# Side-chain recognition between a minibinder and the hydroxylase BP3529

The target is the Fe2OG dioxygenase domain of BP3529, a PKHD-type hydroxylase from Bordetella pertussis.

Target sequence: KIFPPLFNRYEGGEAFGYHVDNALRPVPGTAERVRTDLSATLFFSEPDSYDGGELVVDDTYGPRTVKLPAGHMVLYPGTSLHKVTPVTRGARISAFFWLQS

The site is a largely hydrophobic surface of strands, including target F7, L38, M73 and F97, bordered by a loop running from K1 to P5. The binder has 84 residues and meets it with helices 1 and 3, strands 2 and 3, and several loops.

Starting binder: QNFGEFGEGARDVKMFGLELLRALKKAKNKSREEQAKVALRVFRKYGWKAFIKREGKEIYLVVEDPEGELVYFNIKQLVRALVR

Predicted complex (target, then binder):
Amino acid sequence: KIFPPLFNRYEGGEAFGYHVDNALRPVPGTAERVRTDLSATLFFSEPDSYDGGELVVDDTYGPRTVKLPAGHMVLYPGTSLHKVTPVTRGARISAFFWLQS
Amino acid sequence: QNFGEFGEGARDVKMFGLELLRALKKAKNKSREEQAKVALRVFRKYGWKAFIKREGKEIYLVVEDPEGELVYFNIKQLVRALVR
Repeated sequence: KIFPPLFNRYEGGEAFGYHVDNALRPVPGTAERVRTDLSATLFFSEPDSYDGGELVVDDTYGPRTVKLPAGHMVLYPGTSLHKVTPVTRGARISAFFWLQS
Repeated sequence: QNFGEFGEGARDVKMFGLELLRALKKAKNKSREEQAKVALRVFRKYGWKAFIKREGKEIYLVVEDPEGELVYFNIKQLVRALVR
């Protein structure tokens, strides 16, 4: 199952701190919870068009920094800690998907 | 229950996102109604149940998630976020 994405635009110093995508996530307007097995970030901005905005994923092999070319995507476990560093120049446009088996 | 189970669908997710971006960029100077129709076509092409909903002057693309819940995308905001 693939959920409709969250489309994001980060700019002007915006950041997203470390967090874990909870395996149980409230769905607005219902009591149901959605379990996500994987998270995906699809990058829409070219890496040289903005400063910062790195996706940092911290798993059992240590932190990894991801800043991919426009049109590229990274998959990582929904249970991984991850953050987006501040965007200090330009804009980071991305789509964030939740994937459930 | 590992990454391999989802890897086969990862290409479809990437293609969906890229096709949506491309289509909306192409329609950047069209009406909000035309932009909504373009987005609807891309979502439906990739298997989403979706429709356009008008509320006053606002136009929304409404997409049904796998649990049957509705996600609303304001077309003006969507195009502004993706296309500028």

All structures and binding effects described here are computed rather than measured. Each mutant is compared with the baseline, the best design up to that point.

## F6A

Binder F6, in helix 1, rests against target L38. With F6A in place, the binder is predicted to roughly match the baseline, which stands. Alanine only grazes target L38 and L75, while binder A10 gains contact with L75, perhaps offsetting the missing ring.

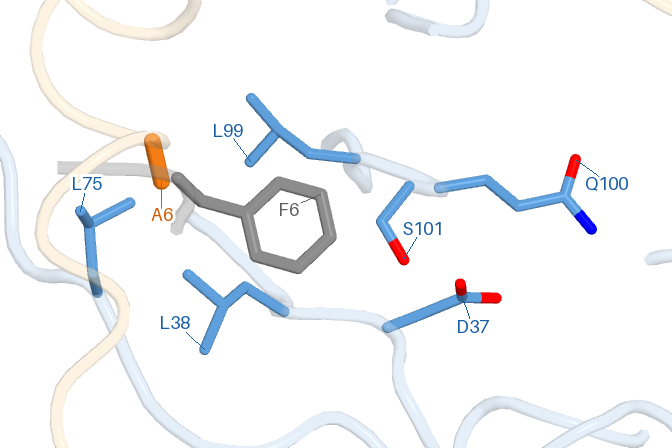
F6A near target L38, L75 and L99, with the old side chain gray, the new one orange and target residues blue. Dashes in these pictures mark polar contacts in a single prediction; the text follows the consensus of the predictions, so the two can differ.

## D65V and R80Y

Binder D65, in strand 2, lies against target F3 and P4, and binder R80, in helix 3, brushes target R9. The pair is predicted to destabilize the complex and is dropped. The mutant cannot be placed reliably on the target, so contacts offer no explanation.

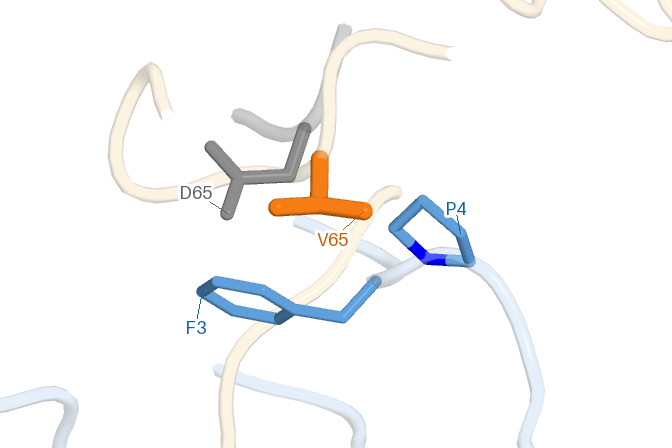
D65V near target F3 and P4, with the mutant laid onto the earlier design's pose.

## F6V and P66S

Binder F6 touches target L38, while the binder's loop residue P66 meets target K1, I2 and F3. The prediction is a loss in affinity, and the baseline stands. No dependable pose emerges. Since position 6 tolerates alanine, suspicion falls on losing the proline, though that change is not isolated.

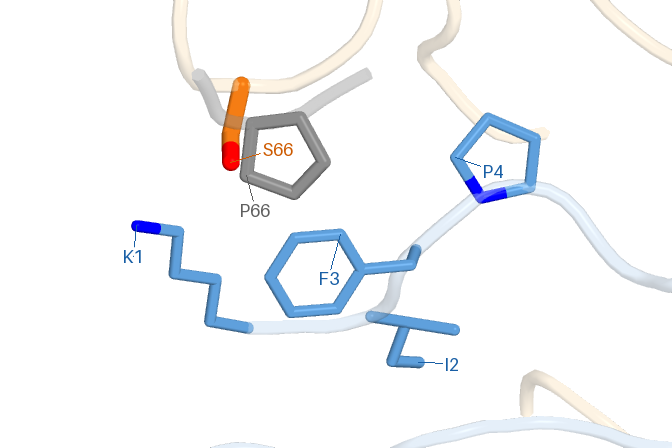
P66S beside target K1, I2, F3 and P4.

## F6T

Threonine replaces the binder ring that leans on target L38. What F6T produces is essentially unaltered predicted binding, so F6 stays. Threonine scarcely reaches L38, and the salt bridge from binder R84 to target E11 disappears. Neither interaction seems decisive in this setting.

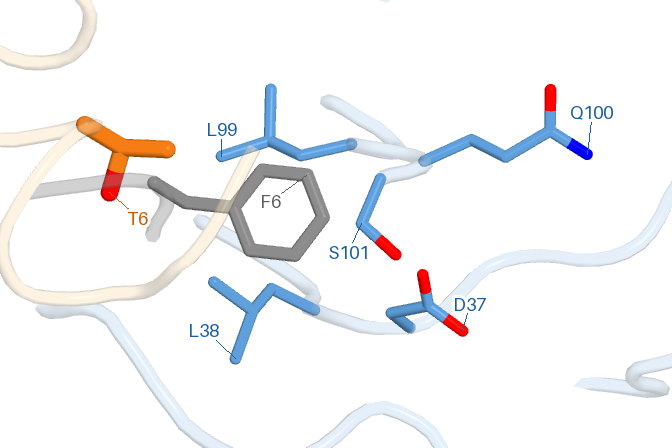
F6T near target D37, L38 and L99.

## V13Y

Binder V13, in helix 1, sits among target I2, M73 and F97. With V13Y in place, the binder is predicted to underperform the baseline, and valine is retained. There is no trustworthy pose to inspect, but tyrosine may simply be too large for the space.

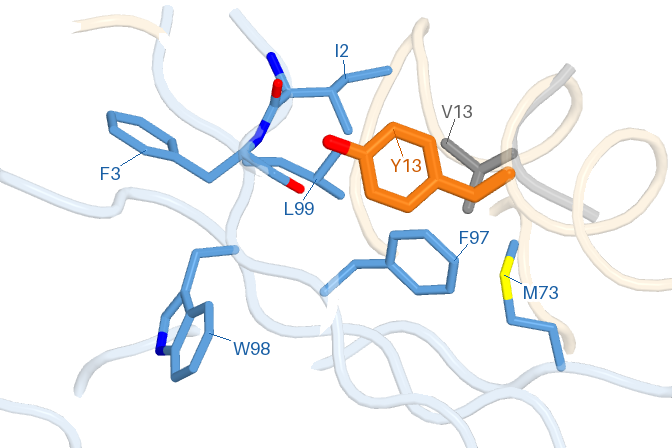
V13Y among target I2, M73 and F97, with the mutant laid onto the earlier design's pose.

## E69Q and F73Y

Both positions lie in binder strand 3, where E69 has no lasting target contact and F73 covers target P4 and F7. The pair is predicted to stabilize the complex greatly and enters the baseline.

Y73 preserves the ring contacts and adds a hydrogen bond to the backbone of target P5, while binder Q69 reaches target V27. Tyrosine plausibly suits a hydrophobic patch with a backbone carbonyl at its edge, but the mutations' shares of the gain cannot be separated.

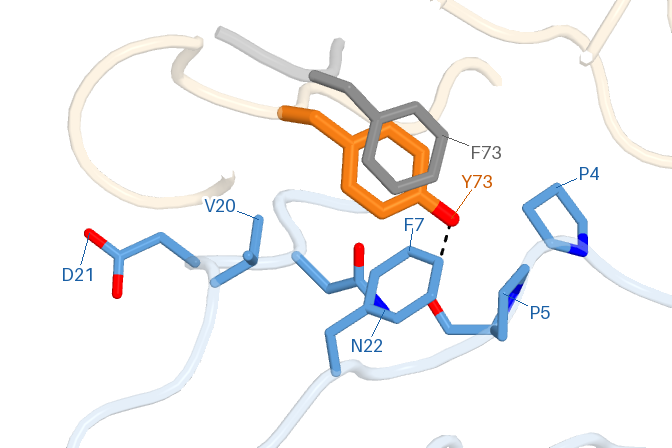
F73Y beside target P4, P5 and F7.

## P66I and Q77N

Binder P66 spans target K1, I2 and F3, and binder Q77, in helix 3, skims target V20 and D21. A large loss in affinity is expected, and neither mutation is kept.

Isoleucine holds only target F3, asparagine finds no regular partner, and binder D65 loses its contact with target F3. Proline's constrained backbone may shape this binder loop, although Q77N could contribute to the loss.

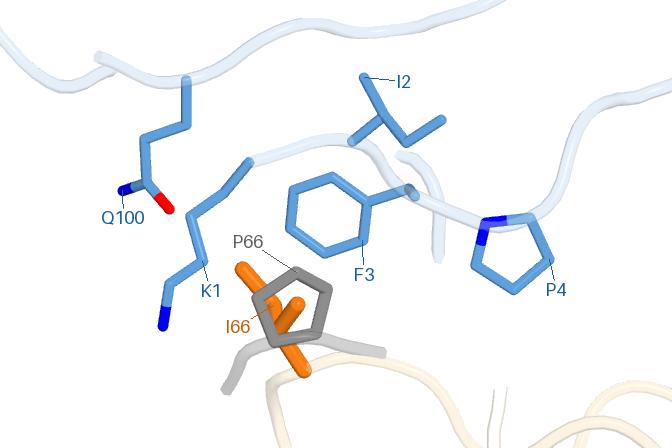
P66I beside target K1, I2 and F3.

## A81I and R84N

Binder A81, in helix 3, makes a backbone hydrogen bond to target R9, and the binder's terminal R84 holds a positive charge near that same arginine. The pair produces tighter predicted binding, and both mutations are carried forward.

I81 keeps the hydrogen bond and settles against target F7, N8 and R9, while N84 only brushes R9. Added burial, relief of charge repulsion or both could account for the gain.

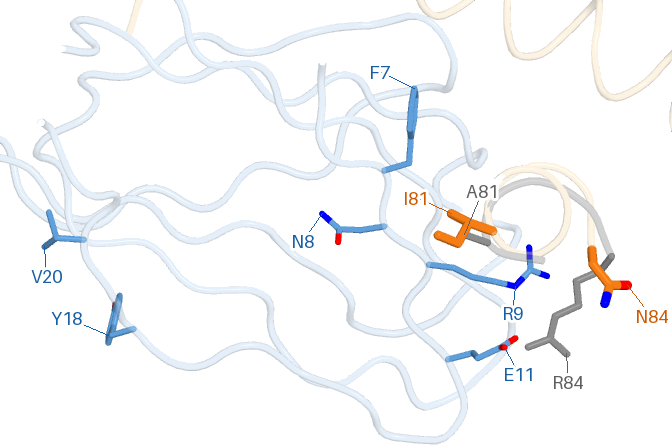
A81I and R84N near target F7, N8, R9 and E11.

## Q1W and P66V

The binder's first residue, Q1, hydrogen-bonds to target D59, and its P66 lies along target K1, I2 and F3. With both mutations in place, the binder is predicted to fall far below the baseline, which stands.

Tryptophan spreads over target V57, D59, R64, Y76 and P77, but valine misses target I2, and binder F43 parts from target F7. A broad new contact evidently need not improve a design. Proline replacement again accompanies a loss, though again with a second mutation.

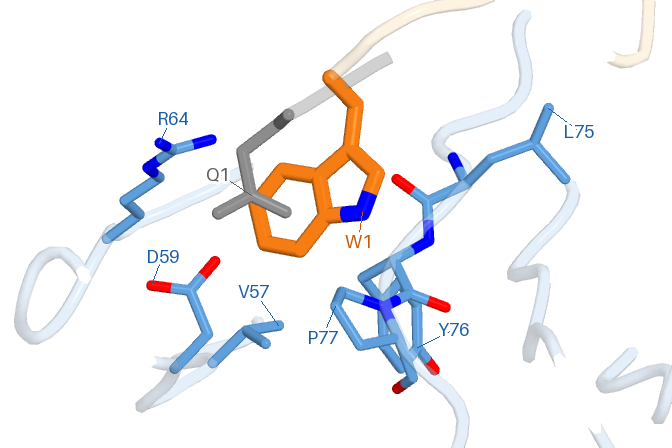
Q1W among target V57, D59, R64, Y76 and P77.

## D65M

Binder D65, which adjoins target F3 and P4, now changes alone. D65M is predicted to destabilize the complex and is set aside. Methionine touches the same residues, but binder P66 loses target I2 and binder F43 loses target F7. The short, polar aspartate may help position the neighbouring loop, as it often does near turns.

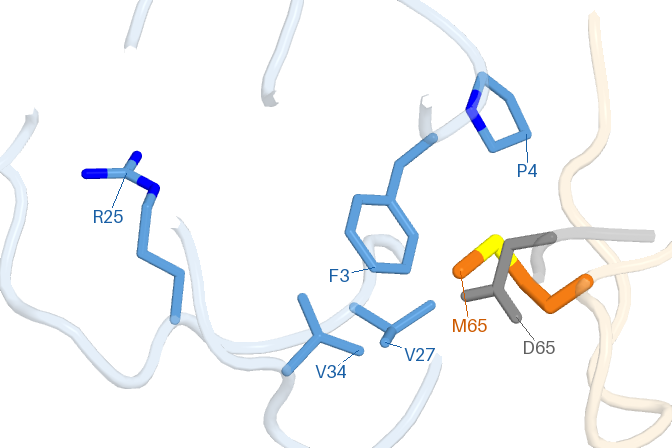
D65M near target F3, P4 and V27.

## L21F and N84W

Binder L21, in helix 1, meets target F44, and binder N84 grazes target R9. The prediction is no real difference in affinity, so the baseline stays.

Each aromatic replacement keeps its predecessor's partner. Binder F6, A10 and K14 gain contact with target L99, L75 and M73 respectively, while binder F43 leaves target F7. The extra bulk seems to bring no net benefit.

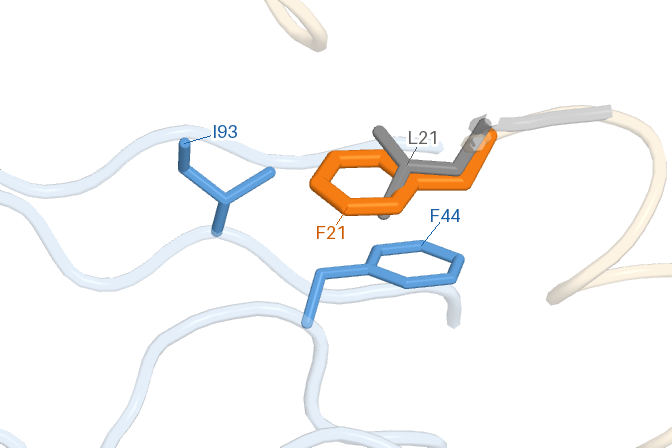
L21F beside target F44 and I93.

## V13A and G17I

In binder helix 1, V13 contacts target I2, M73 and F97, and G17, a turn along, lies just within reach of target L42 and F44. Together the mutations produce much weaker predicted binding, and the mutant is discarded.

A13 retains target I2 and F97, while I17 presses against target P5, L42, F44, A95 and F97. The pose shifts: binder K14 gains target M73 and a hydrogen bond to the G71 backbone, but binder F16, L18 and F43 lose target F97, F44 and F7 respectively. Isoleucine may be wedging the helix out of position.

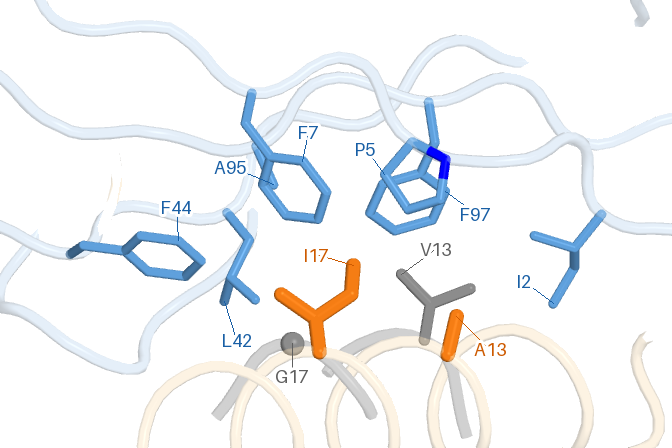
G17I and V13A among target I2, P5, L42, F44 and F97.

## N2I

Binder N2, in the opening loop, has no persistent partner on the target. With N2I in place, the binder is expected to perform much like the baseline, and the mutation is not adopted. Isoleucine reaches target P77, but this peripheral contact apparently adds little.

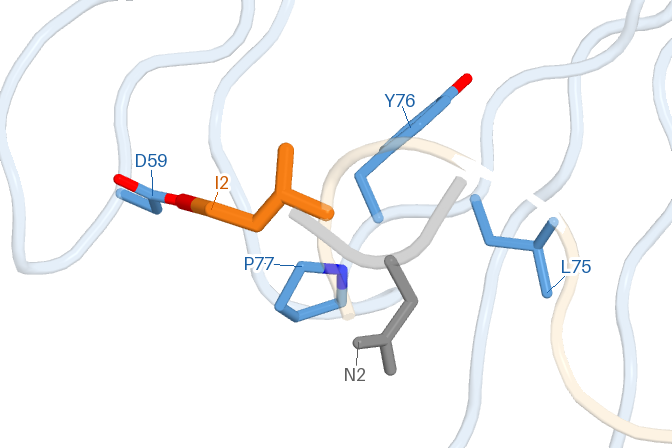
N2I near target L75, Y76 and P77.

## V13A

Binder V13, against target I2, M73 and F97, is shortened with G17 left intact. V13A is predicted to stabilize the complex and joins the baseline.

Alanine keeps target I2 and F97. Binder A10 and K14 gain target L75 and M73 respectively, and binder W48 hydrogen-bonds to the backbone of target I2, although binder F43 loses target F7. A smaller residue probably lets the helix seat better, consistent with the tyrosine result. This also points to G17I as the source of the double mutant's loss.

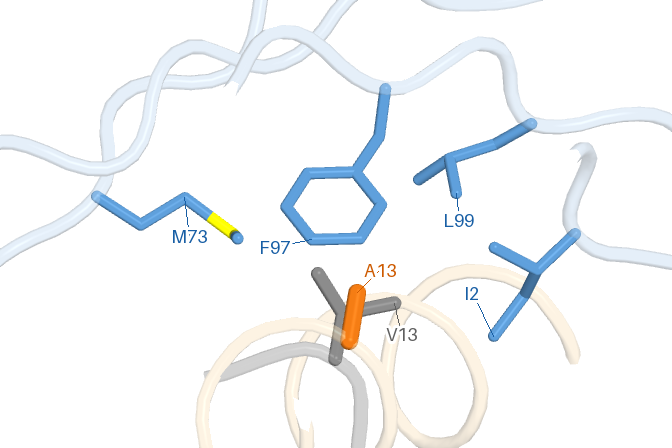
V13A among target I2, M73, F97 and L99.

## G9D

Binder G9, in helix 1, makes only glancing contact with target I2. The prediction for G9D is a gain in affinity, and it is carried forward.

Aspartate hydrogen-bonds to the backbone of target K1 and lies against target I2 and L99, while the binder's own F3 gains target L38. The side chain likely helps anchor the end of the target loop, and replacing glycine may also steady the helix.

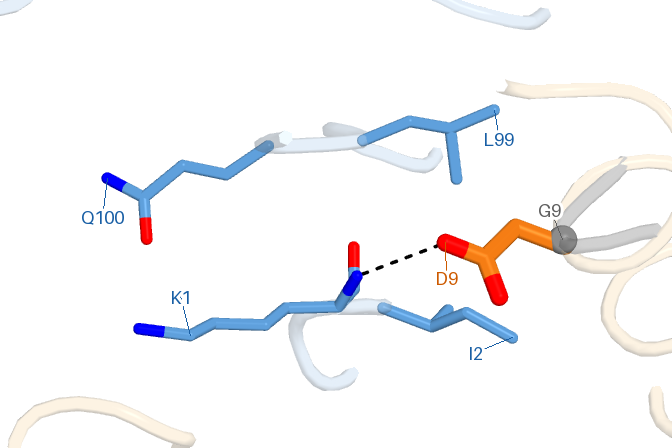
G9D beside target K1, I2 and L99.

## G17W

Tryptophan replaces binder G17, which lightly touches target L42 and F44. What G17W produces is far weaker predicted binding, so glycine stays.

The indole meets target P5, L42 and F97, and binder Y73 gains packing against P5. However, binder F16 loses both P5 and F97, and binder W48 loses its hydrogen bond to target I2. As with isoleucine, bulk here seems to displace the neighbours' contacts.

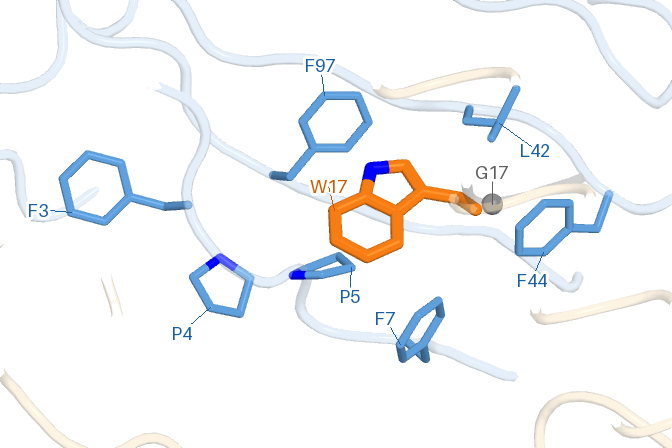
G17W among target P5, L42, F44 and F97.

## Q1Y and D65A

In this baseline, binder Q1 has no stable target contact, and binder D65 still adjoins target F3 and P4. With Q1Y and D65A in place, the binder is predicted to underperform the baseline, and neither is kept.

Tyrosine finds no steady partner, and alanine retains the aspartate's contacts. Target F3 gains binder V71 but loses binder W48 and E67, and the binder's F3 leaves target L38. A structural role for D65 would fit, though Q1Y may share responsibility.

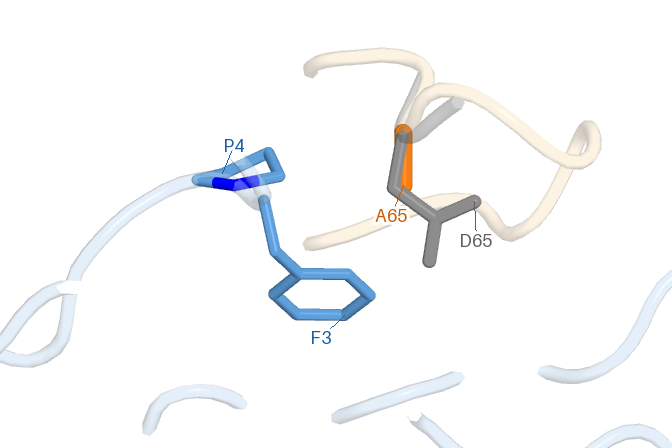
D65A near target F3 and P4, with the old binder laid onto the new pose.

## The resulting design

The best design overall is the baseline reached with G9D. It carries G9D, V13A, E69Q, F73Y, A81I and R84N, has a confidently modelled interface, and is predicted to bind far better than the start.

Final binder: QNFGEFGEDARDAKMFGLELLRALKKAKNKSREEQAKVALRVFRKYGWKAFIKREGKEIYLVVEDPEGQLVYYNIKQLVRILVN

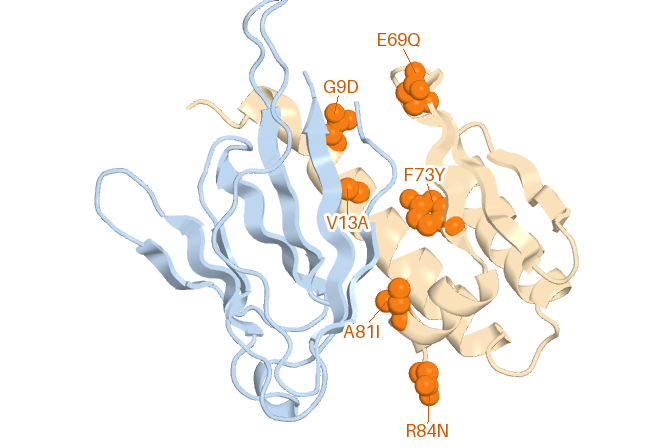
The whole final complex, with the target pale blue, the binder pale orange and side chains that differ from the start as orange spheres.

## What this target wants from a binder

The predictions favor hydrophobic coverage supported by backbone hydrogen bonds. Binder F16, L18, L20 and L21 cover target P5, F7, F44 and F97, with binder L78 and L82 also meeting F7. Binder W48, V63, D65, P66 and V71 hold the target's opening loop. Most of these positions are never varied, so their roles are inferred from contacts.

Along binder helix 1, the favored pattern is aspartate at 9, to reach the target backbone, with small residues at 13 and 17. Elsewhere, the predictions favor a hydrogen-bonding tyrosine at 73 together with glutamine at 69, and a hydrophobic isoleucine at 81 together with a neutral residue at 84, near target R9. Binder positions 2, 6 and 21 appear tolerant of some substitution.

The changes to avoid are bulky residues at binder 13 and 17, nonpolar replacements for D65 and, on the evidence of double mutants only, replacement of P66. On this surface, a side chain that adds contacts of its own can still lower predicted affinity when its neighbours lose theirs.